# Editing a minibinder against a STAS/SEC14 domain protein

The target, a STAS/SEC14 domain-containing protein from Cytophagales: MEAPALADVIFANGAAALSTDGSAYLRLTWLSGPRRFEDFRTVLNVLLQACRRQGTGKVLVDQRHMSTLTPAEEHWIANDWLPRSVVQGNYRYAAILPPTDAEALACMKALNWPPVPEAPYFATFSDESSALSWLRRQIPVASHHLA

The starting design, a 65-residue minibinder: MTRKERIERLMERAQEDYDLVKRALDEAFSADGKSNISKEEAEEMKEGVKEGRKIYMAYLEERKK

Computed backbone of the complex, before any changes:
Amino acid sequence: MEAPALADVIFANGAAALSTDGSAYLRLTWLSGPRRFEDFRTVLNVLLQACRRQGTGKVLVDQRHMSTLTPAEEHWIANDWLPRSVVQGNYRYAAILPPTDAEALACMKALNWPPVPEAPYFATFSDESSALSWLRRQIPVASHHLA
Amino acid sequence: MTRKERIERLMERAQEDYDLVKRALDEAFSADGKSNISKEEAEEMKEGVKEGRKIYMAYLEERKK
Repeated sequence: MEAPALADVIFANGAAALSTDGSAYLRLTWLSGPRRFEDFRTVLNVLLQACRRQGTGKVLVDQRHMSTLTPAEEHWIANDWLPRSVVQGNYRYAAILPPTDAEALACMKALNWPPVPEAPYFATFSDESSALSWLRRQIPVASHHLA
Repeated sequence: MTRKERIERLMERAQEDYDLVKRALDEAFSADGKSNISKEEAEEMKEGVKEGRKIYMAYLEERKK
């Protein structure tokens, strides 16, 4: 068997691919190499709409080939994207397969996201099976909230 | 920069991102071949962009008070 399953790609650009196999979670797969800041922002914002449509807020985030975040990317996540993801109520659980590159991994571990009420739950795993088992156990959080 | 001015900048950046996503979803249906979503699915996601924008902009307006 060439692959365990083929996922349906919802959206892809130079930064990442977003896919599903029709299951209760989305897969976000980060590509290697440099990427444009516009592509980074676009795929993460499309993720929020895909989460809204799918309804569970569960995402497998595959960073195994992902290059180090730039300072602009870190700032935008913390100040723009994470608060937006919480307020729109779409994204709740991220099971992370961390970068294999040692520098990228160290940078991800050093990130200190500001506290945001109802922030998504993040958990890191060494293999996909453990990550998916964890996601399956989470109580889905429906889109909520109109403030 | 005042708190109100910081929030207004957040609104501007968010609007830019909503515009980018709308364009990206419009292009995802194109012959570029990088997406398997239907035209109907892309339109549903674009309606979701409008709704998310309403929610977030209302939240930011409340924070300006």

The target's site combines an exposed strand and its adjoining loop (V9, I10, F11), a helical face running from E38 to R53, and a second helical patch that includes W76, D80, R84, V87 and Q88. The binder meets it with two helices and the loop between them. All structures and binding effects described here are computed, and none has been measured. Each mutant is compared with the working design, the best so far, which is initially the starting design.

## L10H+Y18S

Predicted binding is much weaker. In the binder's first helix, L10 only grazes target N79 and D80, while Y18 rests on target R84 and hydrogen-bonds to Q88. Serine is too short to cover an arginine as a ring does, but the mutant has no reliable pose and neither edit can be singled out.

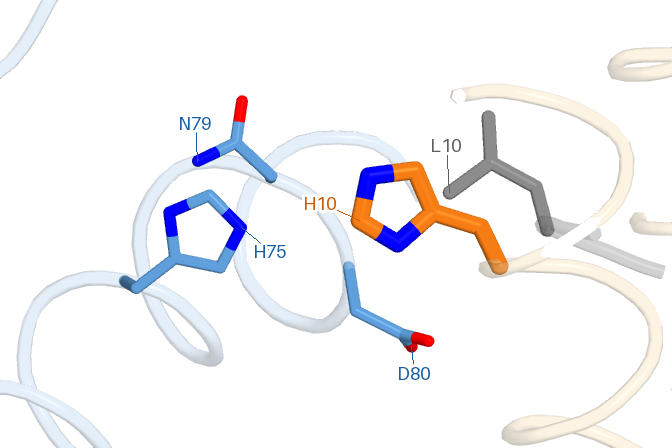
L10H near target H75, N79 and D80, with the old side chain gray, the new one orange and target residues blue. Each close-up shows one of several predicted models, with close polar atoms joined by dashes; the text follows the consensus of the predictions, so the two can differ.

## D17A

This mutant ranks far lower. Binder D17, in the first helix, forms salt bridges with target R41 and R84 and a hydrogen bond with W76. Alanine merely brushes target N45 and R84, and binder Y18 loses its contacts too. The likely cost is leaving the target's arginines without their shared counter-charge.

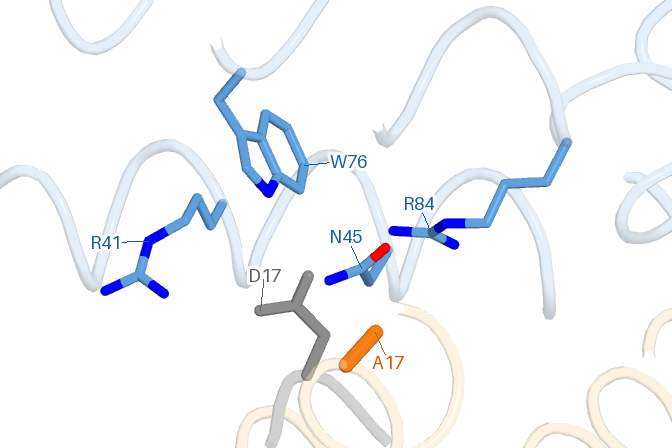
D17A with target R41, N45, W76 and R84.

## D17N+Y56H

The pair is predicted to impair binding severely, and no dependable pose emerges. Asparagine keeps the shape of binder D17 without its charge. Histidine shrinks the ring of Y56, which lies in the second helix against target R84 and V87. Either change could contribute.

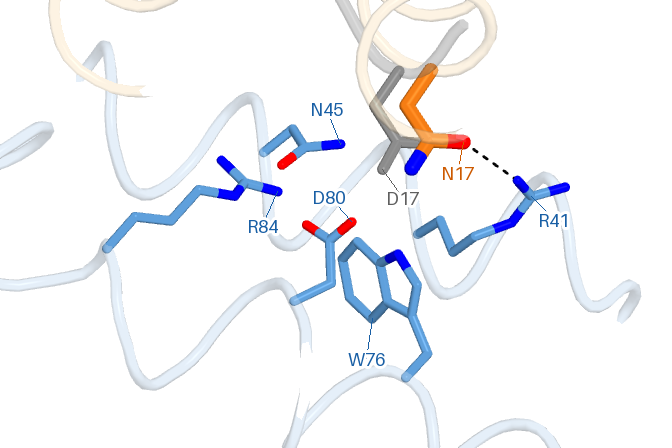
D17N with target R41, N45, W76, D80 and R84.

## D17I

By the model, this mutant is far less likely to bind. Its placement is uncertain, but isoleucine can offer neither charge nor hydrogen bonds to target R41, R84 and W76. Hydrophobic bulk appears to be no substitute for the carboxylate.

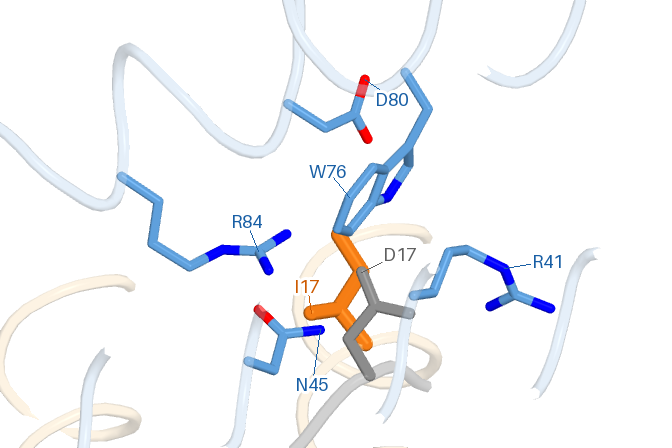
D17I laid onto the earlier design's pose, with target R41, N45, W76, D80 and R84.

## N36I

Predicted binding is much weaker. N36, in the binder's loop, shares a backbone-to-backbone hydrogen bond with target V9. Isoleucine instead packs against target V9, I10 and A12, while binder Y18 slips off target R84. A β-branched side chain may disfavor the loop shape that allows backbone pairing, and the added packing evidently does not compensate.

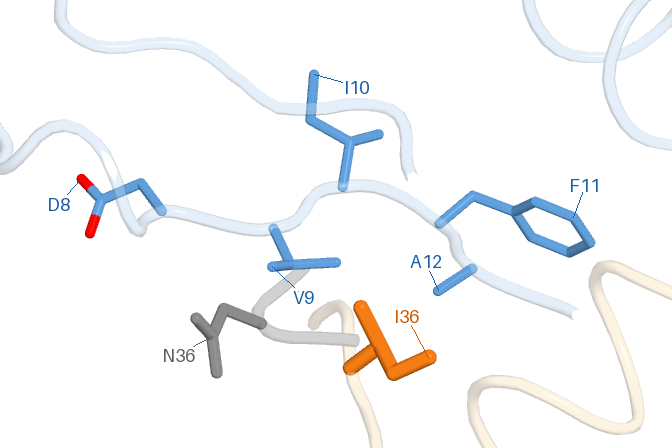
N36I beside target D8, V9, I10, F11 and A12.

## D17S+S35G

The mutant ranks far lower. Binder S17 hydrogen-bonds to target D80 and R84 but cannot form the aspartate's salt bridges. In the loop, glycine gives up the hydrogen bond from S35 to the backbone of target I10. The lost charge is a plausible cause, though this pair alone cannot establish it.

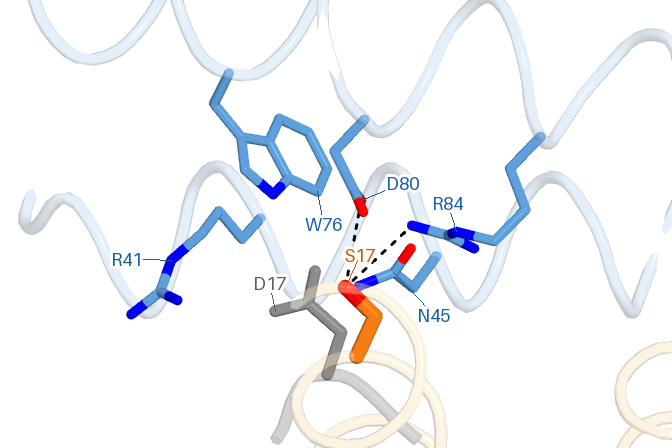
D17S among target R41, N45, W76, D80 and R84.

## A24H

Predicted binding is essentially unchanged. A24, in the binder's first helix, touches target F11, whereas histidine lies against target E38 and T42 and hydrogen-bonds to E38. Binder R23 gains a salt bridge with target E38, but Y18 loses its contacts and N36 its backbone pairing. Gains and losses seem to cancel, and the edit is not kept.

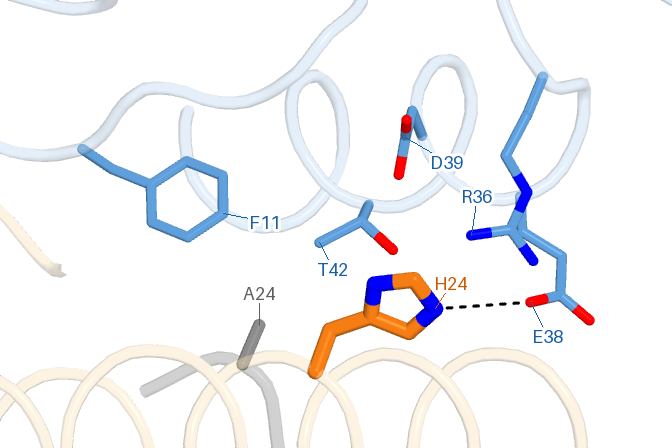
A24H with target F11, E38 and T42.

## D17N+Y56D

This pair is predicted to bind much more weakly. It removes the binder's negative charge at 17 and introduces one at 56, in place of the ring covering target R84 and V87. Relocating the acid brings no rescue, and without a credible pose the two effects cannot be separated.

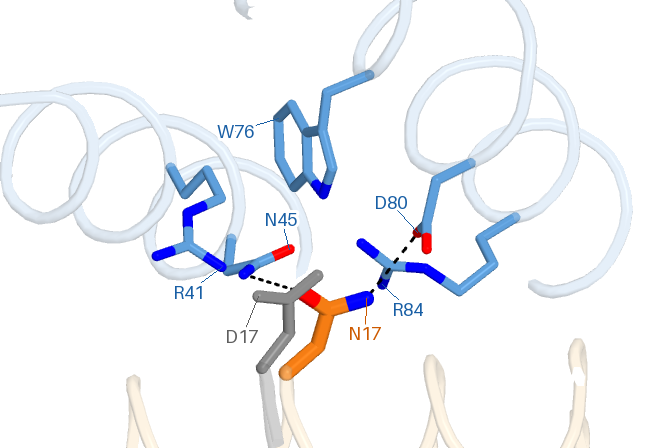
D17N beside target R41, N45, W76, D80 and R84.

## D17S

On its own, D17S is predicted to impair binding severely. Serine again hydrogen-bonds to target D80 and R84 in place of the salt bridges, and binder Y18 loses its hold on R84 and Q88. A large drop therefore needs no help from S35G. With alanine, isoleucine and serine each ranking far lower, the position appears to need its charge.

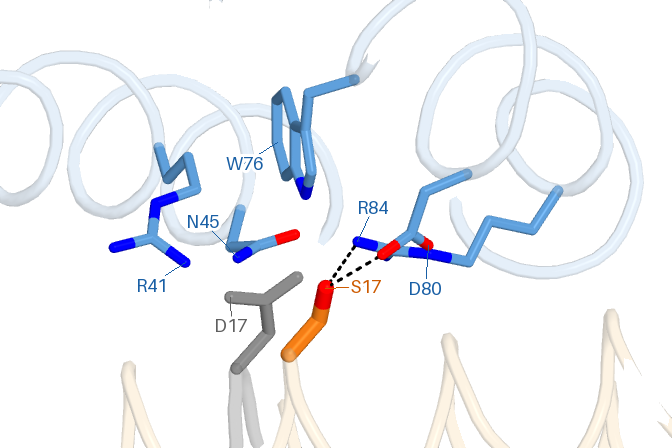
D17S with target R41, N45, W76, D80 and R84.

## I37M

Predicted binding is stronger, and this mutant becomes the working design. Both side chains at this binder loop position pack against target I10, while binder M45 gains contact with target R53. Flexible, unbranched methionine may let the loop and second helix settle more comfortably, although the contacts change too little to show why.

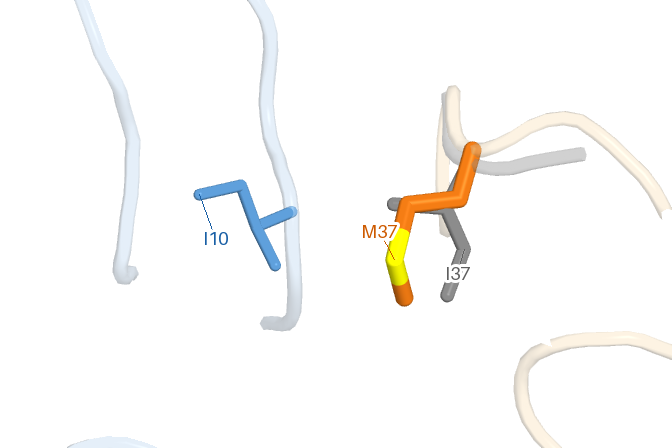
I37M against target I10.

## Y18F

The mutant ranks about level with the working design and is not kept. Removing the hydroxyl from binder Y18 ends its hydrogen bond with target Q88, and the remaining ring only skims R84 and Q88. That bond seems dispensable, at least while an aromatic residue occupies the position.

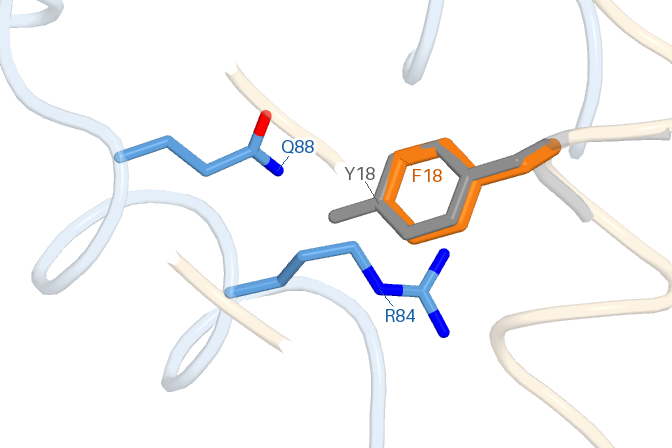
Y18F beside target R84 and Q88.

## Y56R

By the model, binding becomes far less likely. Binder Y56 covers target R84 and V87. Arginine forms a salt bridge with target D80 and a hydrogen bond to the N79 backbone, but leaves V87 and brings positive charge close to R84. Binder R13 loses its own bridge to target D80, and D17 its bond to W76. The new polar contacts apparently cannot replace the ring's packing.

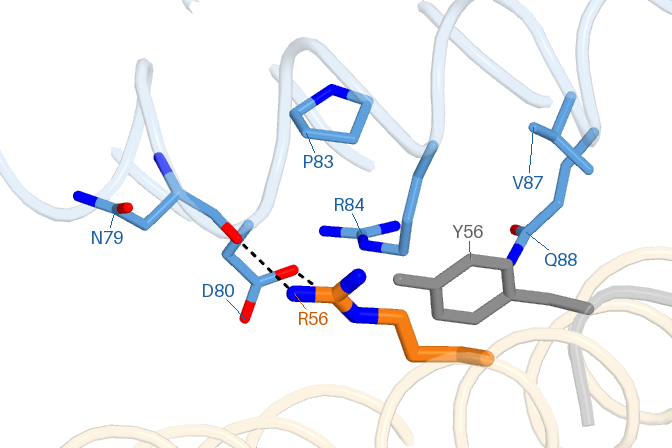
Y56R with target N79, D80, R84 and V87.

## A14R+A24R

Predicted binding is much weaker, with no trustworthy pose. In the binder's first helix, A14 just reaches target R84 and A24 meets target F11. Long cationic side chains might crowd these sites, and R14 might be repelled by target R84, but neither edit is tested alone.

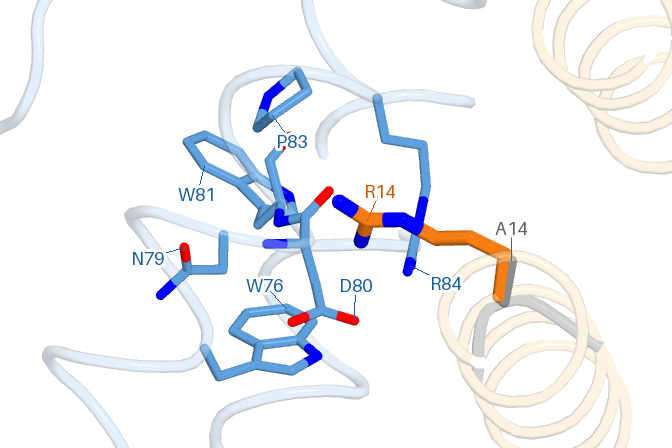
A14R laid onto the earlier design's pose, with target W76, D80 and R84.

## S35N

The predicted effect on binding is negligible, and serine stays. Binder S35 hydrogen-bonds to the backbone of target I10, whereas asparagine makes no lasting contact. This loop bond appears to contribute little.

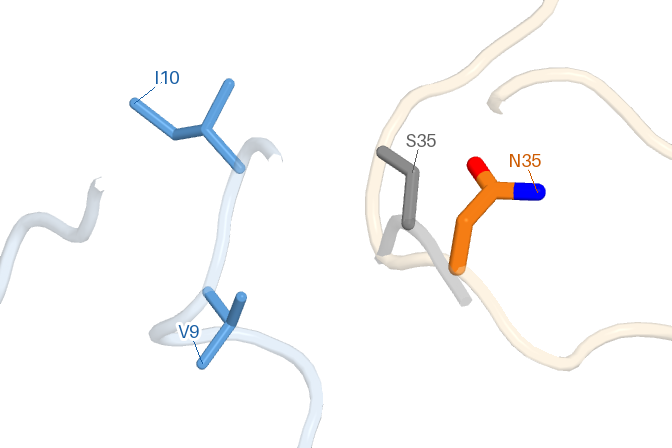
S35N near target V9 and I10.

## L20N+L25I

The pair is predicted to improve binding and joins I37M in the working design. In the binder's first helix, L20 packs against target E38 and L25 against V46. Afterward N20 only grazes E38 and T42, and I25 has no persistent target contact. Binder L10 now rests on target D80, while R13 leaves D80 for the like-charged R41.

These contacts do not explain the gain. A polar residue may suit the acidic surroundings of target E38 better than leucine, but credit belongs to the pair.

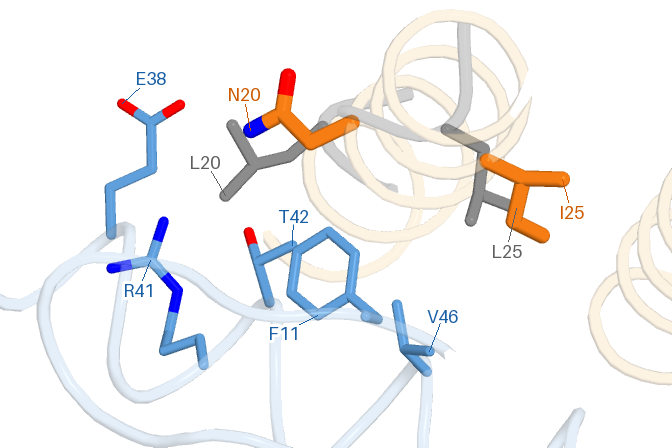
L20N+L25I with target F11, E38, R41, T42 and V46.

## Y56R in the updated working design

This mutant ranks far lower. Binder Y56 now hydrogen-bonds to target D80 and its backbone, as well as packing on D80, R84 and V87. Arginine again pairs with D80 and the N79 backbone but abandons R84 and V87, and binder D17 loses its links to target R84 and W76. In both backgrounds, the ring seems to support the neighboring polar network as well as covering V87.

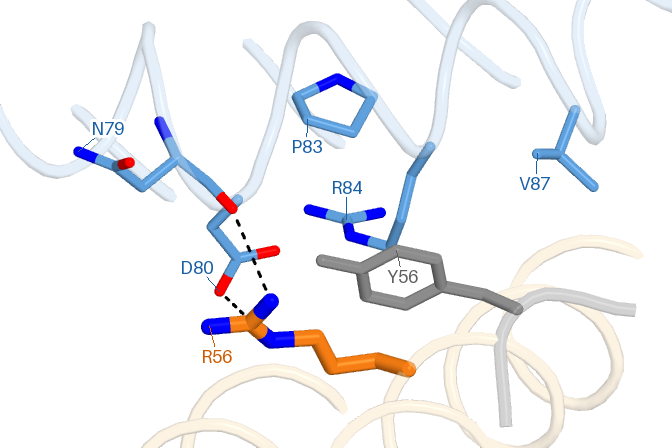
Y56R among target N79, D80, R84 and V87.

## N20R+M45F

Predicted binding is weaker. Binder R20 gains a salt bridge with target E38 but sits near the positive R41. In the second helix, M45 fits against target I10, Q49 and A50, and phenylalanine extends that contact to V46 and R53. Elsewhere, binder D17 loses its bond to target W76. Repulsion or bulk could each be responsible.

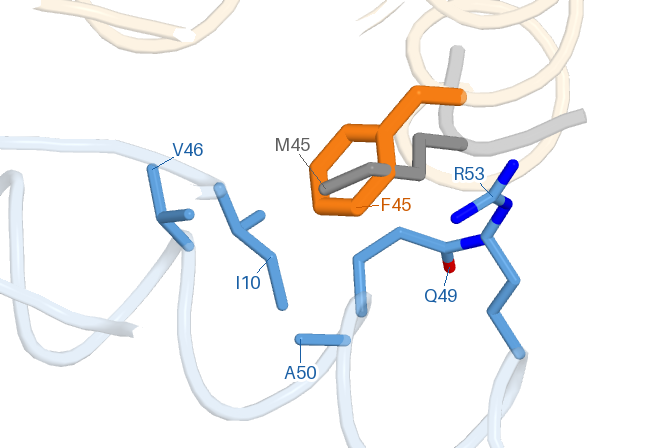
M45F with target I10, V46, Q49, A50 and R53.

## S35V

The ranking hardly moves, and the edit is not carried forward. Valine trades the hydrogen bond from binder S35 to the target I10 backbone for packing against I10, while binder M37 loses contact with that residue. One nonpolar contact seems simply to replace another.

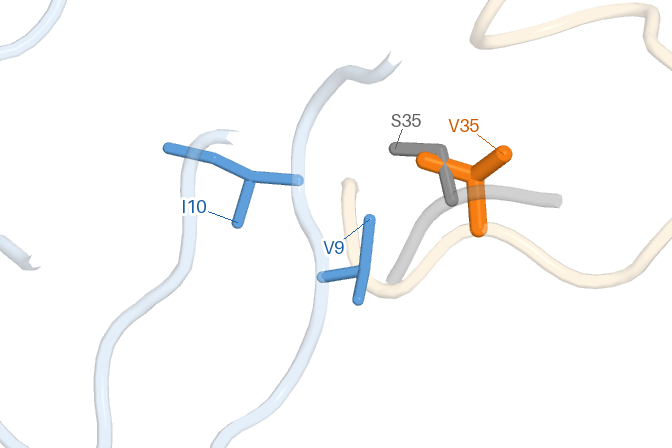
S35V next to target V9 and I10.

## S35V+M45F

The mutant is predicted to bind more weakly. Binder V35 packs against target I10 and F11, while F45 meets target V46, Q49, A50 and R53 but no longer I10. Binder D17 and Y18 lose their hydrogen bonds to target W76 and Q88. Since S35V alone is neutral, M45F is the likely cause. Both F45 mutants lose the W76 bond, suggesting that the rigid ring shifts the binder's seating.

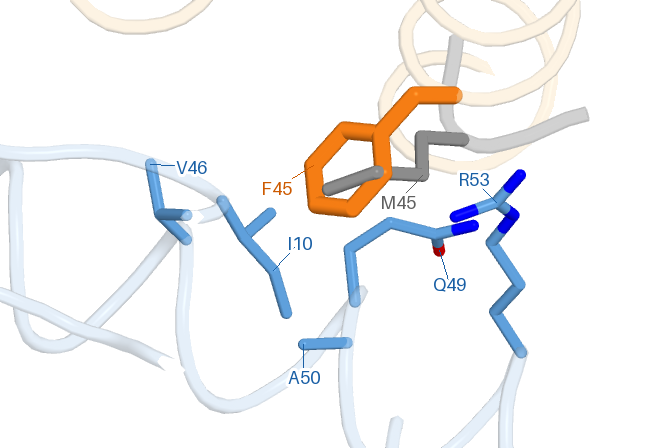
M45F against target I10, V46, Q49, A50 and R53.

## The final design

The best design overall carries L20N+L25I+I37M. It ranks higher than the start, and its interface is predicted with confidence.

Its sequence: MTRKERIERLMERAQEDYDNVKRAIDEAFSADGKSNMSKEEAEEMKEGVKEGRKIYMAYLEERKK

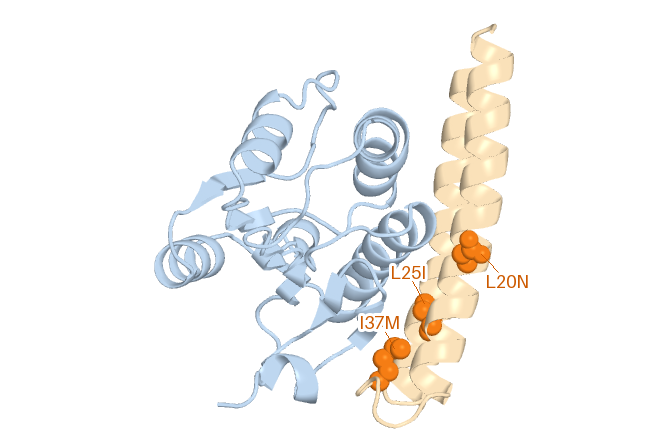
The whole final complex, with the target pale blue, the binder pale orange and the side chains that differ from the start as orange spheres.

## What this target wants from a binder

The predictions favor aspartate at binder position 17, bridging target R41 and R84 and hydrogen-bonding to W76. Every mutant lacking it ranks far lower. They also favor tyrosine at 56, spread across target D80, R84 and V87, where arginine is a poor replacement despite its salt bridge.

Along the target's strand and adjoining loop, the preferred arrangement has binder N36 pairing its backbone with target V9, and flexible methionines at 37 and 45 against target I10. Binder N20 and I25 are favored together, for reasons that remain unclear. Other binder positions are more forgiving: 18 accepts tyrosine or phenylalanine, 24 alanine or histidine, and 35 serine, asparagine or valine.

The changes to avoid, by the model, are neutralizing 17, removing the tyrosine at 56, placing isoleucine at 36 or phenylalanine at 45, and installing arginines at 14 and 24 together. On this surface, added contacts are no assurance of better predicted binding, especially when they come at the expense of the network around D17.